The target was a DUF3862 domain-containing protein from Paenibacillus.

Target sequence: MESPSGNTGSAEKVEITKEKYDKINNGMTYKEIIKIVGGKGETITETGEEGSDLHGIGVMYRGKGEVGASATFIFVGDKLQAKSQFGLQ

Starting nanobody binder, numbered sequentially along the chain: QVQLQESGGGLVQAGGSLRLSCAVSGITSNIDDAYWYRQAPGKQRELVAIIFSNGLRLYADSAKGRFTISRDNTKNTVYLQMDNLKPEDTAVYYCNASDRRKNYWGQGTQVTVSS

Folding the sequences together gives this model.
């Protein structure tokens, strides 16, 4: 049985690996990160007006690796400004 | 080797305040961004606050209006002032600091808020 191509936007339960995390750099948009990881993360914080240069959004992904592994990405003005991870492999 | 040491946790009554500190040592350049996270038993580690190198601060919805993140670059120390504490704030609090795209974690400090 052939598996469907499990690409961008096809699965709601997306997990990030350390390899994918390392490909994500400041200045990327959330759309670009979605393509790398294979889906949206969970929005954990949002402030300011959408579309403004002061709009801040924090997104979390569950990760592969240790129990509770995760990555967090913080965007300001639609651009990644900070990232962190715990336990990814 | 970079090390982060949290302090200032403890037991406090609901409505009370605590100030957490995170001393960063062994860093070869300035701290870029600094974070506070928390983790209650059985839960995912969640962001509480971030302070960027340019001084911009963002807070999780659960912390807005009650918590303040700050930093003192001369001491390589990050702070979390927690006011009007609630029992649901009970967790181990972790600081995280980035240095040239690497993130470092502390060992955590327990905060317990009694009703």

All structures and binding effects described here were computed, not measured.

## Mutant 1: Y35R

The Y35R swap in the binder's CDR1 was predicted to weaken binding. Y35 had hydrogen-bonded to the backbone of target K83 and rested against target S84, both in a β-strand. With arginine, no reliable complex emerged. A flexible, charged side chain probably could not replace a rigid ring that supplied both packing and a well-placed hydroxyl.

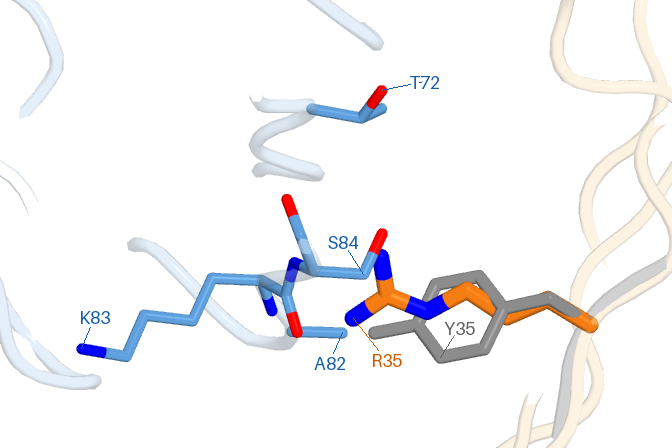
Y35R overlaid on the parent's pose, with the old side chain in gray, the new one in orange and target T72, A82, K83 and S84 in blue. Each close-up shows one of several predicted models, with close polar atoms joined by dashes; the text goes by what most predictions agree on, which may be fewer bonds.

## Mutant 2: D33N

The calculation favored D33N, also in CDR1. Aspartate and asparagine alike only grazed target Q81 and A82, although binder L58 gained a contact with target G56. The local contacts did not explain the gain, but a neutral amide may have been easier than a carboxylate to shield from water. This mutant became the parent sequence, the basis for further swaps.

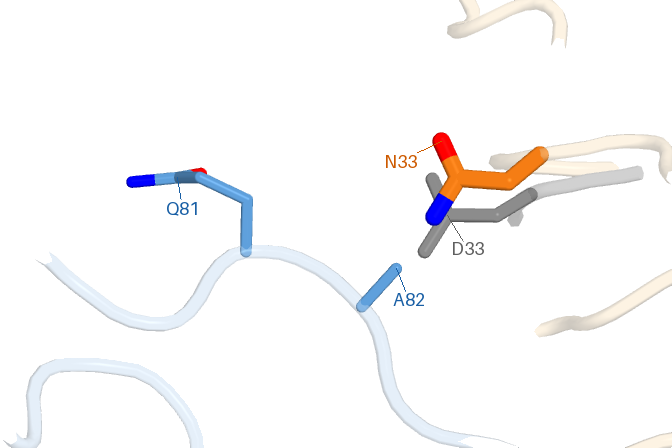
D33N beside target Q81 and A82.

## Mutant 3: I50T

I50T, in CDR2, was disfavored by the calculation. Binder I50 had made only light contact with target I74 and A82, yet the threonine mutant could not be placed with confidence. The smaller, more polar side chain probably covered these nonpolar residues less well.

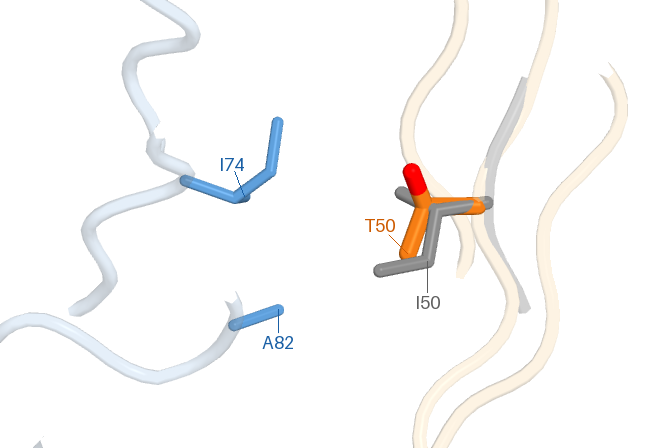
I50T with target I74 and A82.

## Mutant 4: N96H

Predicted binding was essentially unchanged by N96H in CDR3. Histidine packed against target S84, which asparagine had only brushed, and binder Y37 gained a hydrogen bond to target T72. However, binder Y35 lost its contact with target A82, and binder N103 its contact with S84. Gains and losses apparently canceled, and the parent sequence was kept.

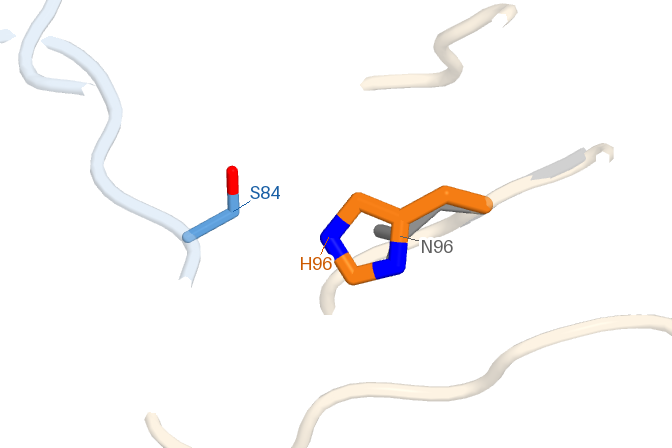
N96H next to target S84.

## Mutant 5: F52Y/N96Q

Together, F52Y and N96Q were predicted to weaken binding greatly. In CDR2, binder F52 had lain against target I74, V76 and Q81, while N96 made only marginal contact with target S84. The double mutant had no dependable pose. An added hydroxyl near a largely nonpolar patch was one plausible cause, but this mutant could not separate the two swaps.

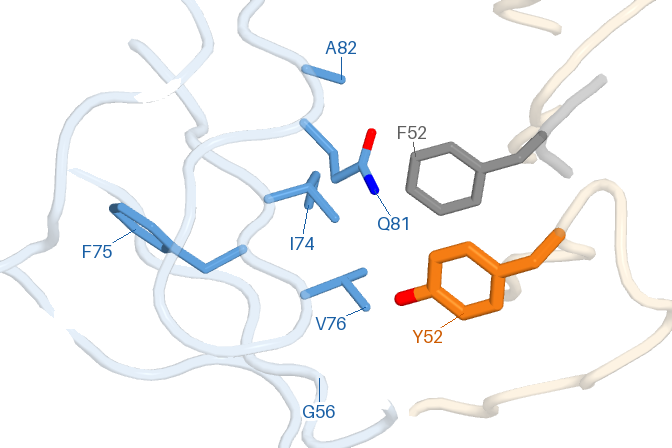
The F52Y swap with target G56, I74, F75, V76, Q81 and A82.

## Mutant 6: L56F

The calculation was indifferent to L56F in CDR2. Phenylalanine rested on target V76 just as leucine had. The position evidently had room for a larger hydrophobic group, but the ring found no new partner, and the parent sequence kept leucine.

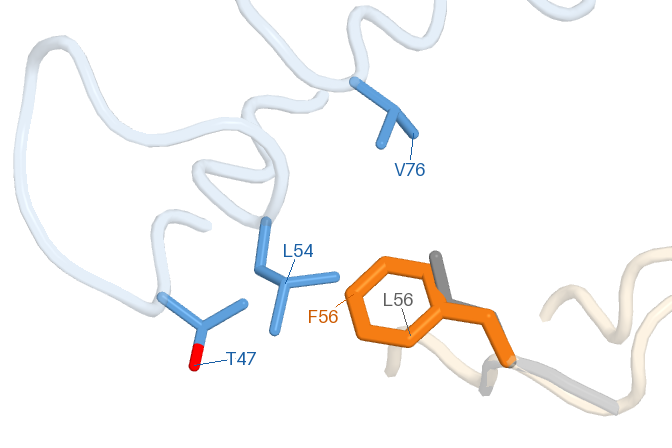
L56F near target T47, L54 and V76.

## Mutant 7: N103D

N103D, in CDR3, left predicted binding about the same. Asparagine had packed against target S84, whereas aspartate merely skirted target Y21, K83, S84 and Q85, forming no salt bridge with the lysine. Binder Y37 gained a hydrogen bond to target T72 and binder W105 a contact with Q85, but binder L58 left target G56. The swap was not retained.

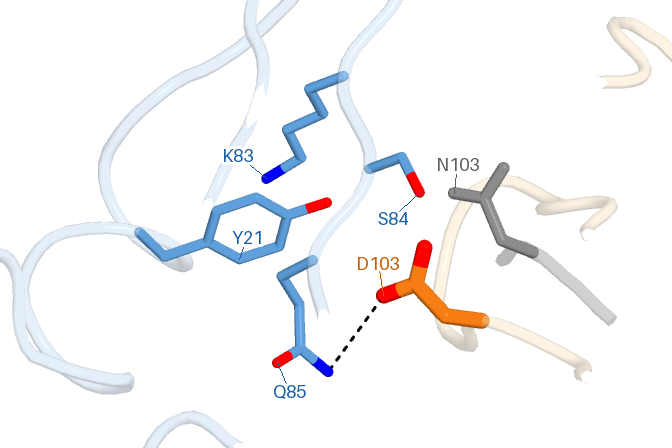
N103D with target Y21, K83, S84 and Q85.

## Mutant 8: L58N

A large loss of binding was predicted for L58N in CDR2. The leucine had lain over target G56, and without it the model found no convincing arrangement. Glycine leaves a strand's backbone exposed for a neighboring side chain to cover. Asparagine, though similar to leucine in size, was probably too polar for that role.

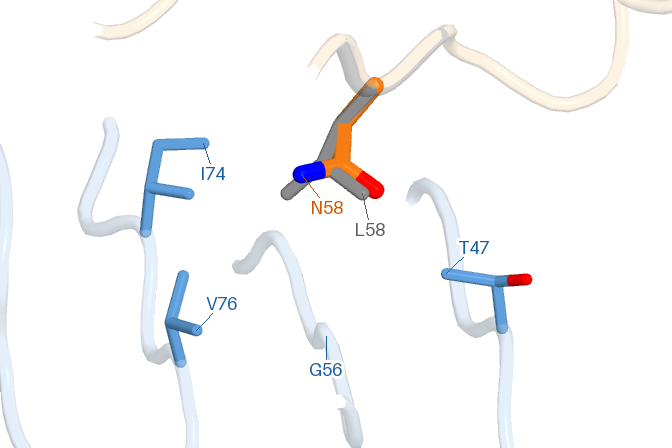
L58N overlaid on the parent's pose, with target T47, G56, I74 and V76.

## Mutant 9: F52S

F52S was predicted to weaken binding. The binder lost the ring that had covered target I74, V76 and Q81, and its placement became uncertain. Serine presumably offered too little nonpolar surface to the isoleucine and valine.

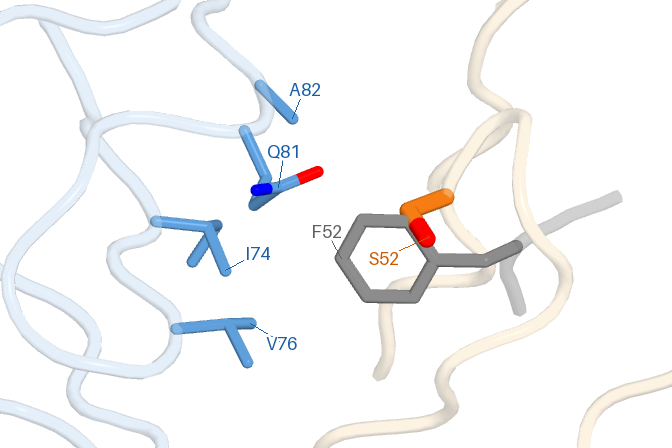
F52S with target I74, V76, Q81 and A82.

## Mutant 10: F52Y

On its own, F52Y was disfavored. Tyrosine preserved the ring that had contacted target I74, V76 and Q81, yet no trustworthy pose resulted, suggesting that the hydroxyl was crowded or lacked a partner. This swap could thus account for part of the loss in mutant 5. The steeper fall there hinted that N96Q had contributed too.

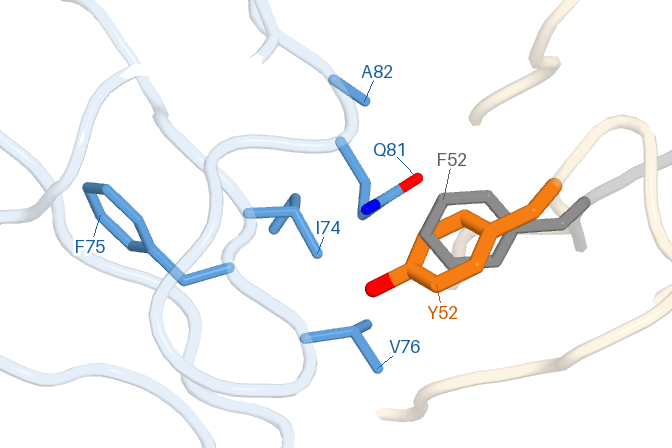
F52Y with target I74, F75, V76, Q81 and A82.

## Mutant 11: F52L

F52L was predicted to strengthen binding greatly. Leucine kept the contact with target I74 but gave up those with V76 and Q81. Meanwhile, binder N33 hydrogen-bonded to the backbone of Q81 and packed against target A82, and binder Y37 bonded to target T72. Binder Y35, Q44 and R45 lost contacts with target A82, M60 and G68, respectively.

A smaller side chain that remained hydrophobic, unlike serine, may have let CDR1 settle closer to the target strand. The mutant became the parent sequence, now carrying D33N/F52L.

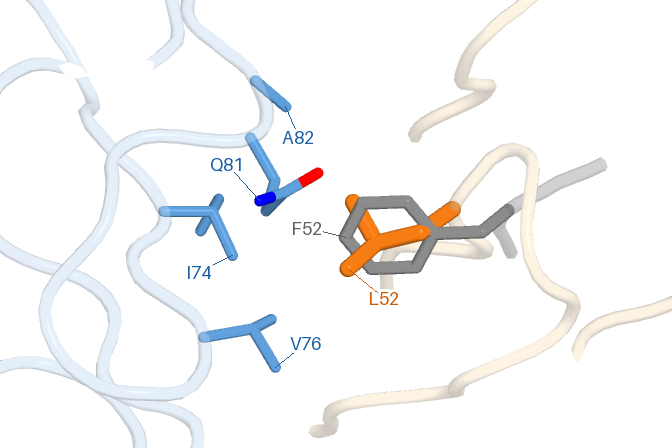
F52L with target I74, V76, Q81 and A82.

## Mutant 12: N103A

The calculation disfavored N103A. In the new parent sequence, N103 hydrogen-bonded to the backbone of target K83 and packed against S84. Alanine made no lasting contact, and binder N33 also lost its bond to target Q81. Given that aspartate had been tolerated earlier, the position seemed to need a polar group long enough to reach the strand.

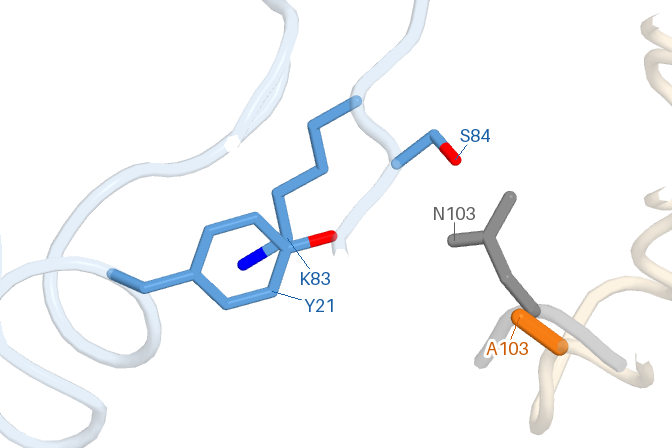
N103A near target Y21, K83 and S84.

## Mutant 13: S98N/R101S

The CDR3 pair S98N/R101S was predicted to strengthen binding. Binder S98 had made no persistent contact, but N98 hydrogen-bonded to the backbone of target K83, while binder N103 moved its own bond from K83 to S84. Binder L58 lost contact with target I74. Neither arginine nor serine at position 101 engaged the target steadily.

The new bond made S98N the likelier contributor, although neither swap was tested alone. Both entered the parent sequence.

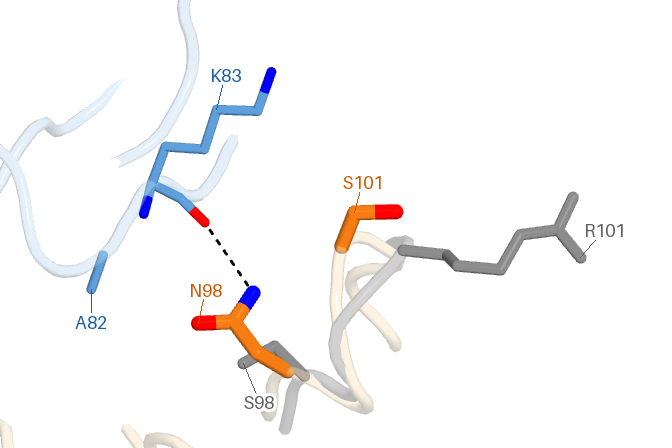
S98N/R101S with target A82 and K83.

## Mutant 14: L58V/N96A

L58V/N96A was strongly disfavored. By this stage, binder L58 spanned target T45, T47, G56 and I57, and binder N96 hydrogen-bonded to target S84. The mutant yielded no credible complex. Valine has a shorter reach than leucine and alanine cannot make that hydrogen bond, so either swap, or both, could have been responsible.

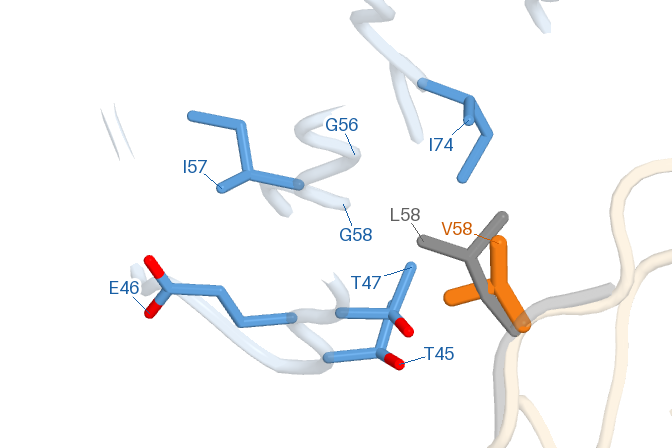
The L58V swap overlaid on the parent's pose, with target T45, E46, T47, G56, I57, G58 and I74.

## Mutant 15: N98Q

Weaker binding was predicted for N98Q. Glutamine only grazed target K83, where asparagine had bonded to the backbone. Binder N103 returned to K83, and both it and binder N96 lost their hydrogen bonds to target S84. One extra methylene apparently misplaced the amide and disturbed the neighboring bonds.

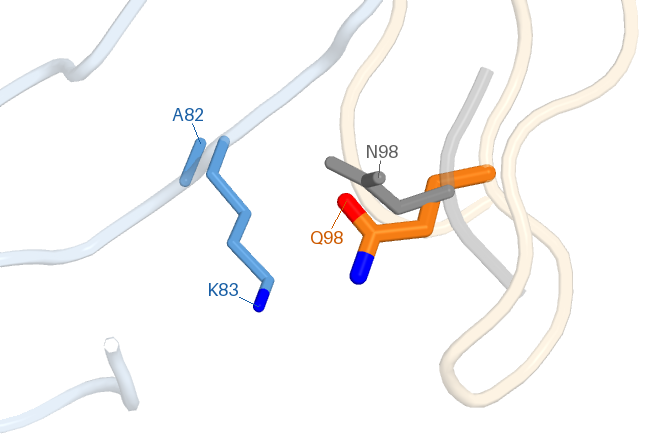
N98Q beside target A82 and K83.

## Mutant 16: L58W/N96D

Combining L58W with N96D was predicted to weaken binding sharply. Tryptophan retained contact with target T47 and G56 but traded T45 and I57 for V76. Binder L56 lost target T47, while binder Y35 regained target A82. D96 preserved the hydrogen bond to target S84. The rearranged packing pointed to the bulky indole, but the new charge at position 96 could not be excluded as a cause.

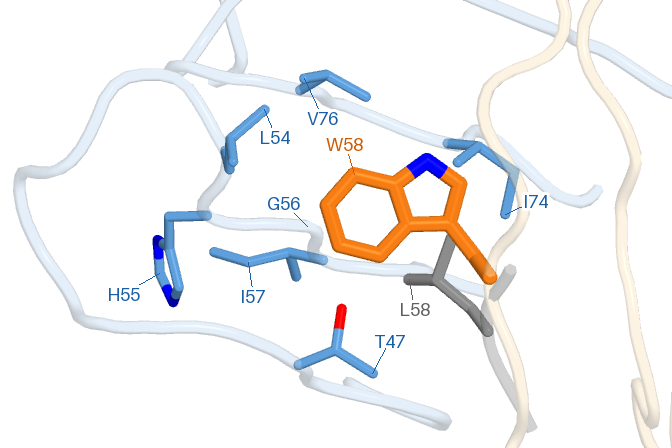
The L58W swap with target T47, L54, H55, G56, I57, I74 and V76.

## Mutant 17: Y35R

In the current parent sequence, Y35R was strongly disfavored. Tyrosine had still been bonding to the backbone of target K83 and packing against S84, and arginine again left the complex without a well-defined pose. The intervening swaps had evidently not relieved the dependence on this tyrosine.

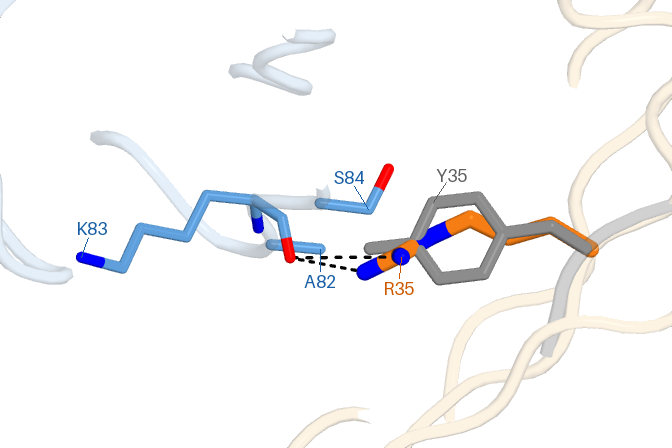
Y35R with target A82, K83 and S84.

## Mutant 18: L56Y/N98Q

The L56Y/N98Q mutant was predicted to bind more weakly. Binder L56 had contacted target T47 and V76. Tyrosine kept V76, packed against the target loop residue L54 and hydrogen-bonded to the backbones of L54 and G56. Binder L52 shifted from target I74 to Q81, and binder L58 picked up I74.

As in mutant 15, Q98 hardly reached target K83, and binder N96 and N103 lost their bonds to S84. N98Q was therefore a sufficient explanation, and the tyrosine's new bonds did not rescue the mutant.

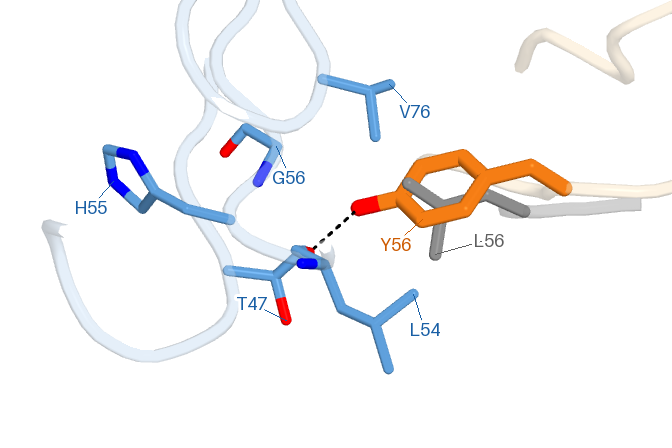
The L56Y swap with target T47, L54, H55, G56 and V76.

## What the predictions favored

The best design was mutant 13, carrying D33N/F52L/S98N/R101S. It was predicted to bind far more strongly than the starting nanobody, with a confidently modeled interface.

Final sequence: QVQLQESGGGLVQAGGSLRLSCAVSGITSNIDNAYWYRQAPGKQRELVAIILSNGLRLYADSAKGRFTISRDNTKNTVYLQMDNLKPEDTAVYYCNANDRSKNYWGQGTQVTVSS

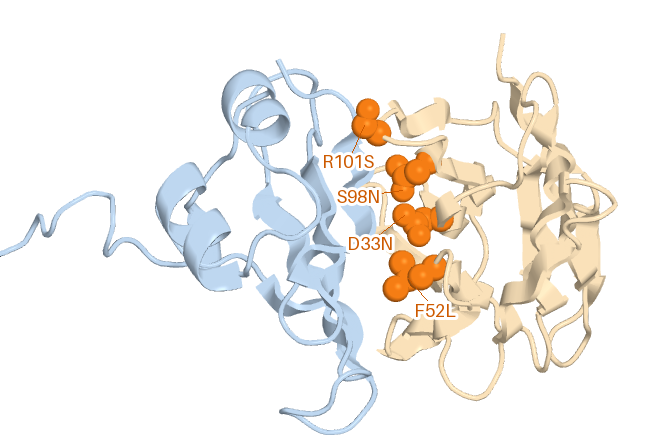
The final complex, with the target in pale blue, the binder in pale orange and side chains that differ from the start as orange spheres.

The predictions favored a binder that lined the target's Q81–F86 strand with precisely sized hydrogen-bonding groups. Binder N33, Y35, N98 and W105 bonded to its backbone, while Y37, N96 and N103 converged on target S84. Tyrosine was preferred to arginine at binder position 35, and asparagine to aspartate at 33, glutamine at 98 and alanine at 103.

Beside this polar network, the calculation favored medium-sized hydrophobic side chains in CDR2: binder I50 and L52 on target I74, L56 on T47 and V76, and L58 across T45, T47, G56 and I57. Position 56 also tolerated phenylalanine. Further support came from binder R45 and W105 on target F86, L47 on I44, and hydrogen bonds from Q44 to G68 and Y59 to T45, although none of these binder positions was varied.

The changes to avoid, by these predictions, were polar swaps at binder positions 50, 52 and 58, loss of Y35, and lengthening N98 or trimming N103. Resizing L58 was also suspect, though it was tested only alongside swaps at position 96.